A protein surface that mixes exposed hydrocarbon with charged groups poses a double problem for a binder, which must cover the nonpolar patch while compensating any charges that it strips of water. The site studied here was of this kind, a largely helical surface where leucines lay among glutamates, an asparagine and a lysine. It belonged to a nucleotidyl transferase of the AbiEii/AbiGii toxin family from Lachnospiraceae, and the binder was a nanobody of 123 residues.

The target sequence, possibly a single domain of the protein, was: MEDRYLSLWTYNLETLLAEKLETIMSRGTANTRMRDFYDIHILLSQKQPDETTFRAAFQATSRKRNAEGKIPDLEKILNAVKKSEAMDRSWENYKNSSYFVENLSWTQVMESVLQLAEKIV

The starting nanobody was: QVQLQESGGGLVQAGGSLRLSCTASGRTSSIKGMGWFRQAPGKEREFVATVRWKLGIADYADSVKGRFTISRDNAKNTVYLQMNSLKPEDTAVYYCAASEVDESRLSESDVYWGQGTQVTVSS

Co-folded model of the target and the binder:
Amino acid sequence: MEDRYLSLWTYNLETLLAEKLETIMSRGTANTRMRDFYDIHILLSQKQPDETTFRAAFQATSRKRNAEGKIPDLEKILNAVKKSEAMDRSWENYKNSSYFVENLSWTQVMESVLQLAEKIV
Amino acid sequence: QVQLQESGGGLVQAGGSLRLSCTASGRTSSIKGMGWFRQAPGKEREFVATVRWKLGIADYADSVKGRFTISRDNAKNTVYLQMNSLKPEDTAVYYCAASEVDESRLSESDVYWGQGTQVTVSS
Repeated sequence: MEDRYLSLWTYNLETLLAEKLETIMSRGTANTRMRDFYDIHILLSQKQPDETTFRAAFQATSRKRNAEGKIPDLEKILNAVKKSEAMDRSWENYKNSSYFVENLSWTQVMESVLQLAEKIV
Repeated sequence: QVQLQESGGGLVQAGGSLRLSCTASGRTSSIKGMGWFRQAPGKEREFVATVRWKLGIADYADSVKGRFTISRDNAKNTVYLQMNSLKPEDTAVYYCAASEVDESRLSESDVYWGQGTQVTVSS
């Protein structure tokens, strides 16, 4: 019983990834939360989420955070984020200040974000 | 298992435009990315552009950015390369590539290839 309750209070992988992806989508090129990009990369390198559960978690997170239910264009927003020089510089600054971050390029970390996003399209 | 058929190549004067098409047939359901490579005489095959199949985000070689646009139509299993402001150095055989492994990198060892279509840009 206690183990089941502890599981209920712990974020599962799918919910954690859904919240990070939704944050990246909602903040667009103004995003300063570089750790969310790193966390997505690391988590996906260790375990793949269940796609059905992840889609449901993303939809629930999006509804909870978006009063009017507008669904941003994933392709357009993520392309803008990927191409942004300001985001690339912010990533380099984050990487340089975080000795535990492996030598990940902006291109590599965005590949993980795009692979996650493709699970909901 | 995947067959690729290219079309749209030809002769065009510098500054002109061409649109290449490539249609995939066979076991297409697991395609993750498609793209274009080119090979000029005496040179190695080089990357031109890729597009992710599900998300539609593209990557380009620096030499073609701003002039070439890749797009895809999932319903037709077709990728397009719109080539504008063509230069003589764009003269090459253009090859369509499809990957079941990679969405954007399209490693040459892990892709299906088309037969190639000649693009010739006269000065």

All structures and binding outcomes were computational predictions based on a model's assessment of the interface, and none was measured. Residues were numbered sequentially along each chain, without an antibody numbering scheme. Each mutant was made from, and compared with, the current lead, which at first was the starting nanobody.

The first mutant carried Arg52→Trp in the binder's CDR2 loop, where the arginine had formed salt bridges with target Glu111 and Glu118 and rested against Leu114. The edit was computed to be strongly unfavorable, and the model gave no reliable complex. Tryptophan offers ample surface to a leucine but no positive charge to the glutamates, which probably explained the loss.

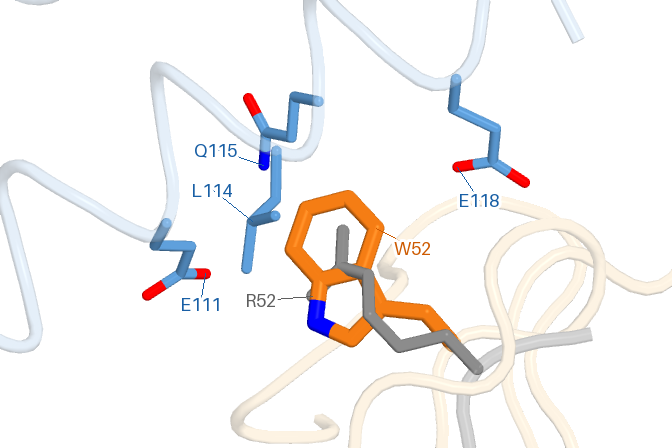
Arg52→Trp is shown with target Glu111, Leu114, Gln115 and Glu118, with the old side chain in gray, the new one in orange and target residues in blue. Each close-up shows one of several predicted models, with close polar atoms joined by dashes; the discussion ignores those that don't recur across predictions.

Lys54→Thr/Ala58→Leu altered a CDR2 lysine that lay against target Glu118 and Val121, together with an alanine that only grazed target Lys82. This pair was computed to be highly unfavorable. The nanobody could not be placed with confidence, and either the shorter reach of threonine or the added bulk of leucine could have been responsible.

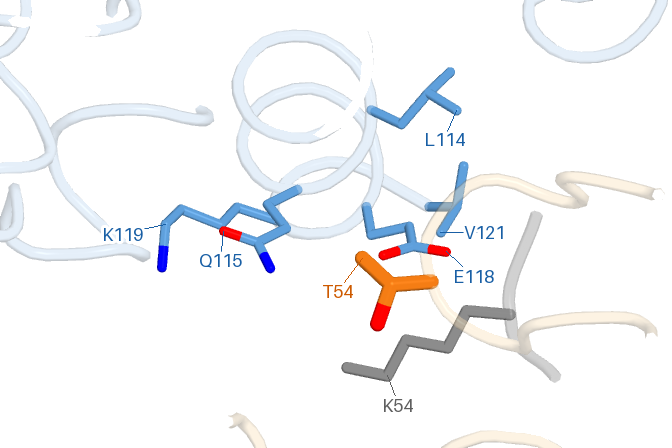
Lys54→Thr is overlaid on the earlier design's pose, near target Leu114, Glu118 and Val121.

In Asp59→Leu, the CDR2 aspartate that paired with target Lys82 gave way to a nonpolar residue of similar shape. The computed effect was very unfavorable, with no dependable binding geometry. Removing the carboxylate presumably left the lysine facing a group that could not satisfy its charge.

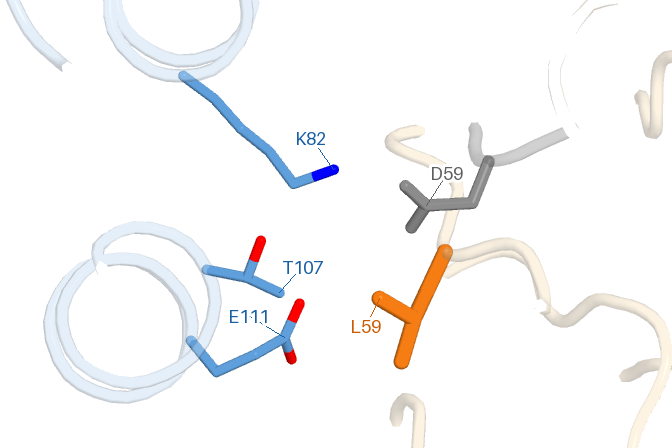
Asp59→Leu is shown beside target Lys82, Thr107 and Glu111.

Leu55→Phe enlarged a CDR2 side chain that sat against target Leu114 and Glu118. It was computed to be markedly unfavorable, and no credible arrangement emerged. Since both residues are hydrophobic, the result suggested that a rigid aromatic ring fitted this space less well than a branched aliphatic chain.

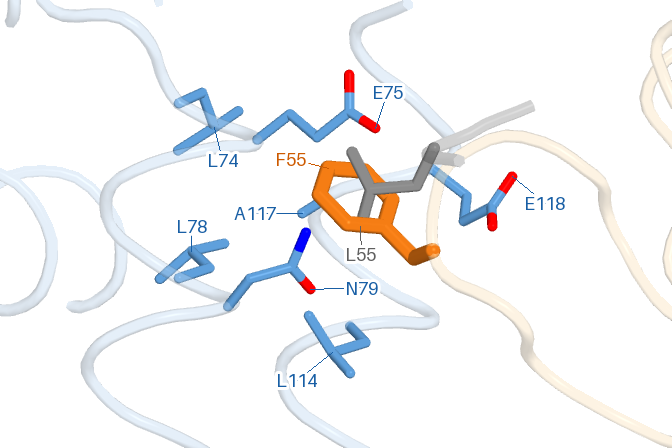
Leu55→Phe appears among target Leu74, Leu78, Leu114 and Glu118.

Ala58→Gly/Asp102→Ser trimmed the CDR2 alanine at the fringe of target Lys82 and neutralized a CDR3 aspartate that had no persistent target contact. The combination was computed to be favorable and became the current lead. Gly58 still only brushed Lys82, and Ser102 found no steady partner, so the contacts did not explain the gain. Greater backbone freedom and less negative charge near an acidic surface were both plausible, but the edits were never separated.

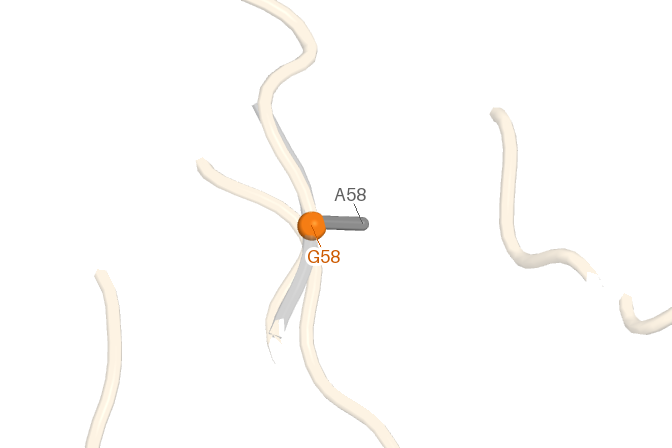
Ala58→Gly is shown with no target residue near enough to be drawn.

On this background, Gly56→Ser/Ile57→Leu changed a CDR2 glycine that skimmed target Glu75 and an isoleucine lodged against target Leu78, Asn79 and Lys82. The mutant was computed to be strongly unfavorable. Ser56 made a backbone hydrogen bond with Glu75, binder Leu55 also reached that glutamate, and Leu57 met target Glu75, Asn79 and Leu114. Position 57 had thus lost its contacts with Leu78 and Lys82, which may have cost more than the new ones returned.

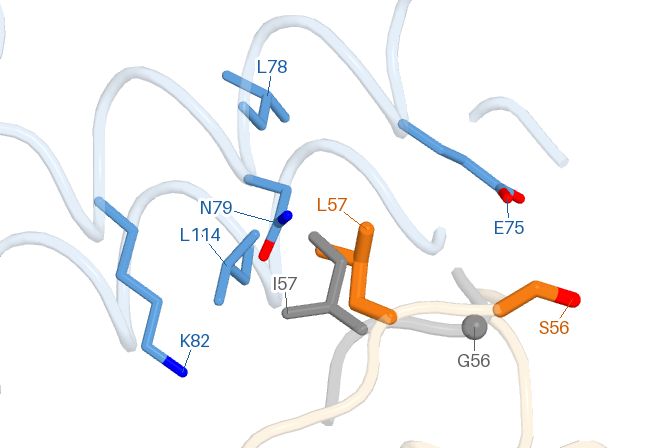
Gly56→Ser/Ile57→Leu is shown with target Glu75, Leu78, Asn79, Lys82 and Leu114.

Arg52→Lys/Leu55→Tyr replaced both the arginine that bridged target Glu111 and Glu118 and the leucine that now touched target Leu114, Glu118 and Val121. The computed outcome was severely unfavorable, and the binding mode was left unresolved. Lysine kept the charge without arginine's broad hydrogen-bonding group, but the aromatic ring at position 55 could have sufficed for the loss, as phenylalanine had.

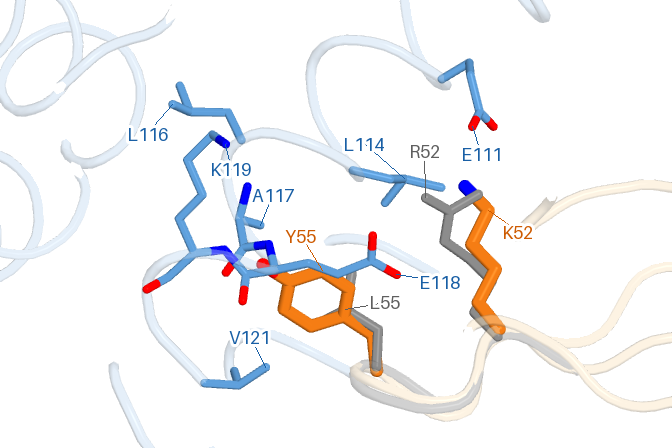
Arg52→Lys/Leu55→Tyr is superimposed on the earlier design's pose, beside target Glu111, Leu114, Glu118 and Val121.

Gly56→Ser/Asp59→Asn revisited the glycine near target Glu75 and converted the salt-bridge partner of target Lys82 to an amide. The pair was computed to be roughly neutral and was not carried forward. Asn59 and the backbone of binder Gly58 both hydrogen-bonded to Lys82, while Ser56 and Leu55 engaged Glu75 as they had in the earlier serine mutant. A neutral polar partner therefore seemed adequate for the lysine, at least in this combination. The tolerance of Ser56 also pointed to Leu57 as the likelier cause of that earlier loss.

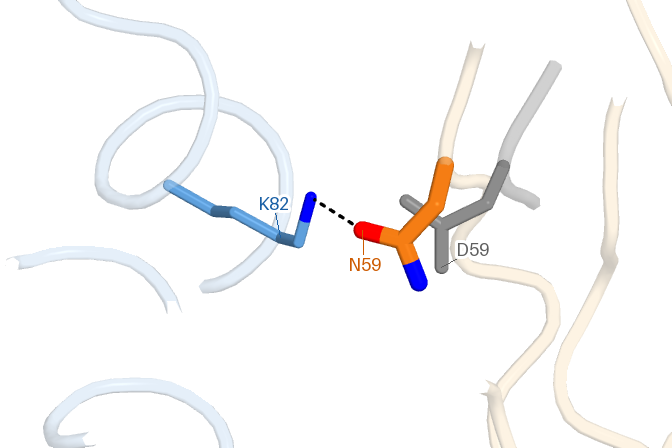
Asp59→Asn is shown next to target Lys82.

Arg52→Lys/Asp59→Pro edited the binder's partners for target Glu111 and Glu118 and for target Lys82 at once. It was computed to be very unfavorable and yielded no trustworthy complex. Proline constrains the backbone and has no polar side chain to offer Lys82, so the effect of lysine at position 52 again remained uncertain.

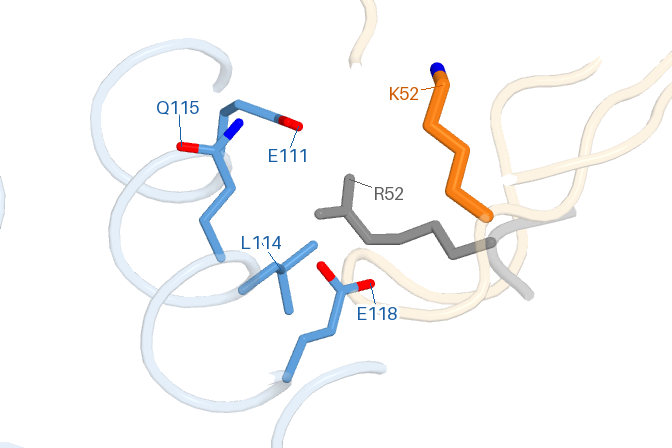
Arg52→Lys is laid onto the earlier design's pose, with target Glu111, Leu114, Gln115 and Glu118.

Arg52→Val put a short, branched residue in place of the arginine that spanned target Glu111, Leu114 and Glu118. A large unfavorable effect was computed, and the nanobody had no well-defined position. Valine probably lacked both the reach and the charge that the glutamates called for.

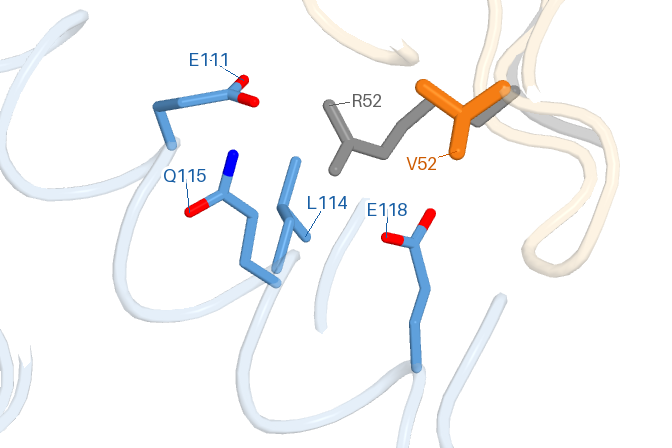
Arg52→Val is overlaid on the earlier design's pose, facing target Glu111, Leu114 and Glu118.

Arg52→Tyr/Gly56→Lys removed the same bridging arginine and added a positive charge at the glycine bordering target Glu75. Together the edits were computed to be strongly unfavorable. Tyr52 lay against target Leu114 and Glu118, Lys56 scarcely reached Glu75, and binder Ile57 lost touch with target Lys82. Binder Trp53, Lys54 and Leu55 gained backbone hydrogen bonds to Glu118, and binder Glu103 was no longer close to target Glu111. These changes apparently could not make up for the missing salt bridges, although Lys56 may have carried its own cost.

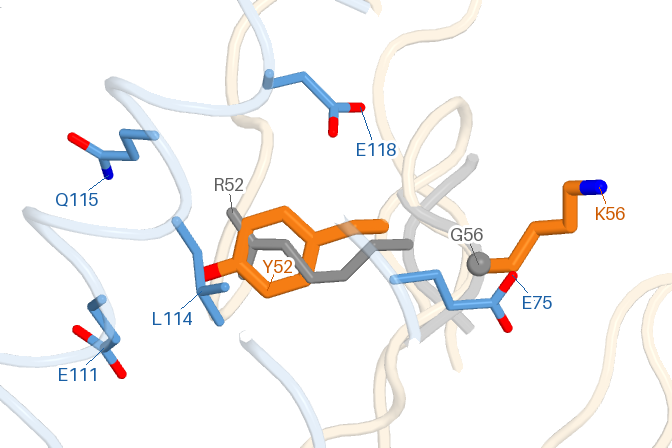
Arg52→Tyr/Gly56→Lys is shown with target Glu75, Glu111, Leu114 and Glu118.

Ile57→Val shortened by one carbon the side chain that met target Leu78, Asn79 and Lys82. This edit was computed to be favorable, and it joined Gly58 and Ser102 in the current lead. Val57 contacted target Leu78, Asn79 and Leu114, the backbones of binder Gly56 and Gly58 hydrogen-bonded to Asn79, and binder Leu55 reached Leu78, although binder Lys54 no longer rested on target Glu118. The smaller residue, still β-branched, probably let the loop settle closer to the helical surface.

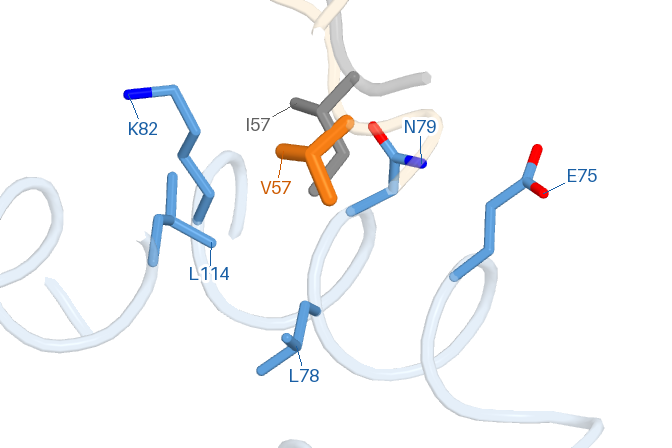
Ile57→Val appears with target Glu75, Leu78, Asn79, Lys82 and Leu114.

Arg52→Gln introduced a neutral amide where the arginine paired with target Glu111 and Glu118 and lay along Leu114. The change was computed to be highly unfavorable, leaving no convincing bound structure. Glutamine can donate hydrogen bonds, so polarity without arginine's charge and length appeared insufficient.

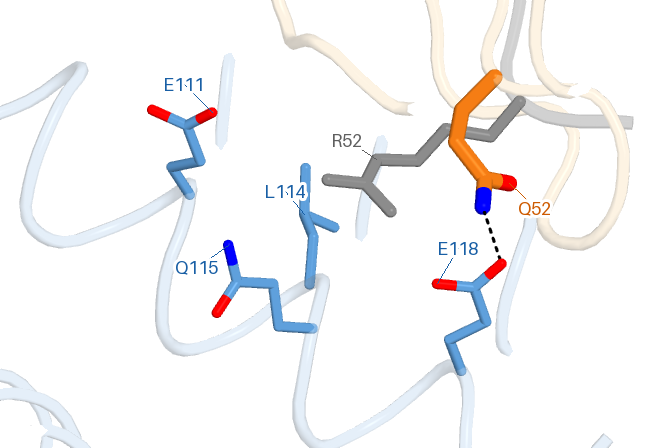
Arg52→Gln is shown opposite target Glu111, Leu114, Gln115 and Glu118.

Leu55→Gly deleted a side chain that by now nestled among target Leu74, Leu78, Leu114, Ala117, Glu118 and Val121. The deletion was computed to be severely unfavorable, and the model could not settle on a complex. Glycine would have left the nonpolar patch uncovered and may also have loosened a loop already rich in glycine.

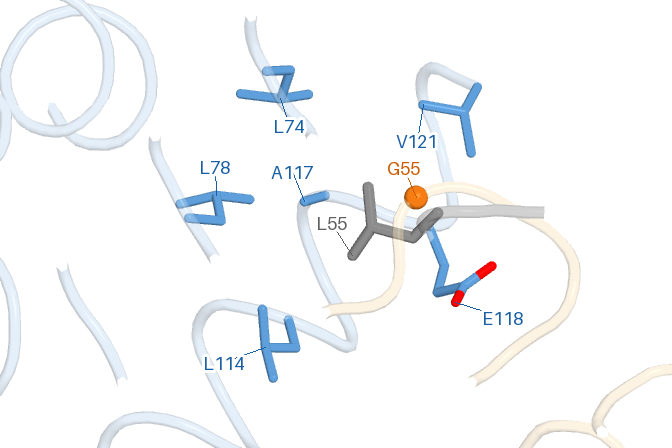
Leu55→Gly is superimposed on the earlier design's pose, among target Leu74, Leu78, Leu114, Ala117, Glu118 and Val121.

In CDR3, Ser104→Asn lengthened a residue that hydrogen-bonded to target Glu111. Predicted binding was essentially unchanged, and the current lead kept its serine. Asn104 bonded to the same glutamate, suggesting that either small polar side chain could serve.

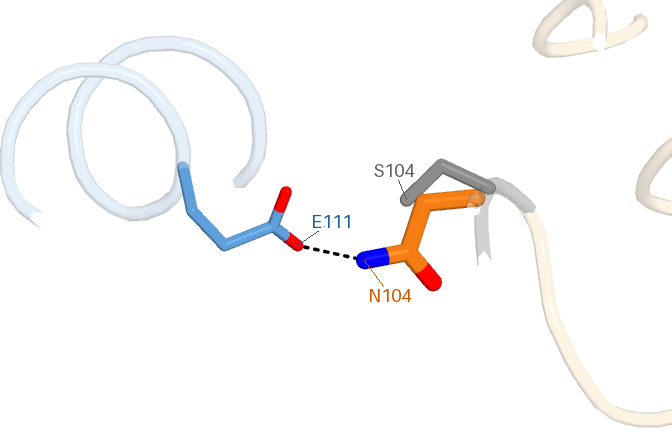
Ser104→Asn is shown beside target Glu111.

Val57→Gln placed a longer, polar residue where valine adjoined target Leu78, Asn79 and Leu114. The computed result was markedly unfavorable, with no reliable placement of the nanobody. Glutamine probably crowded the loop's close approach and brought an amide against the leucines.

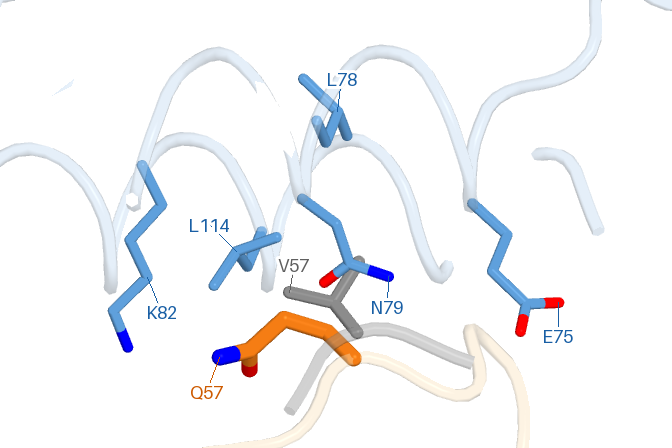
Val57→Gln is drawn with target Glu75, Leu78, Asn79, Lys82 and Leu114.

Arg52→Gln/Glu103→Asp replaced the arginine paired with target Glu111 and Glu118 and shortened a CDR3 glutamate that lay near the like charge of Glu118. This mutant was computed to be strongly unfavorable. Gln52 retained only the contact with target Leu114, Asp103 remained close to Glu118, and binder Lys54 regained its contact with that glutamate. The salt bridges had thus been lost with no evident relief of the repulsion, which likely accounted for the outcome.

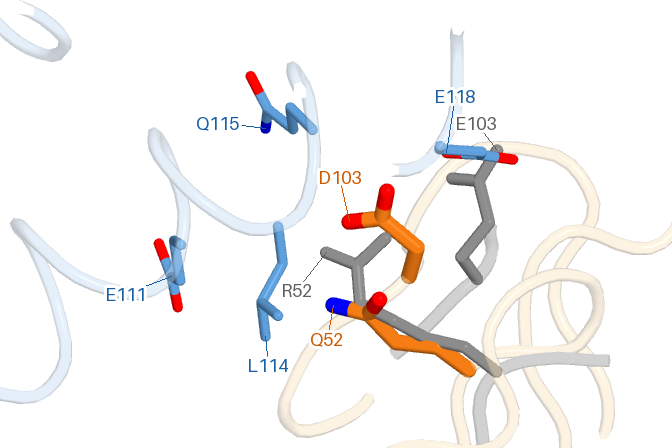
Arg52→Gln/Glu103→Asp is shown with target Glu111, Leu114, Gln115 and Glu118.

The best design overall carried Ile57→Val/Ala58→Gly/Asp102→Ser. Its binding was computed to be far more favorable than that of the starting nanobody, and its interface was modelled with confidence.

Its sequence was: QVQLQESGGGLVQAGGSLRLSCTASGRTSSIKGMGWFRQAPGKEREFVATVRWKLGVGDYADSVKGRFTISRDNAKNTVYLQMNSLKPEDTAVYYCAASEVSESRLSESDVYWGQGTQVTVSS

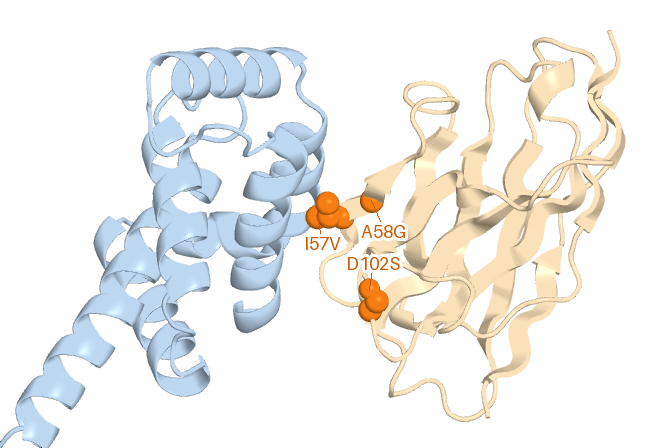
The whole final complex is shown with the target in pale blue, the binder in pale orange and the side chains that differ from the start as orange spheres.

Taken together, the predictions favored a binder whose CDR2 laid compact aliphatic residues on the target's leucines and matched the charges around them. Arginine was preferred at binder position 52, where it joined target Glu111 and Glu118; every replacement fared far worse, although lysine was never tried alone. Leucine at 55 covered the patch around target Leu78 and Leu114, and valine at 57, flanked by glycines, appeared to bring the backbone within reach of target Asn79. Position 59 called for a polar partner to target Lys82, either aspartate or, alongside Ser56, asparagine, while serine or asparagine at 104 served target Glu111. Binder Lys54 against target Val121 and a salt bridge from framework Arg72 to target Glu75 added to the interface, and binder Glu103 stayed near the like charge of target Glu118, but none of these was tested in isolation. The predictions disfavored an uncharged residue at 52, an aromatic ring or glycine at 55, glutamine and probably leucine at 57, and a nonpolar residue at 59.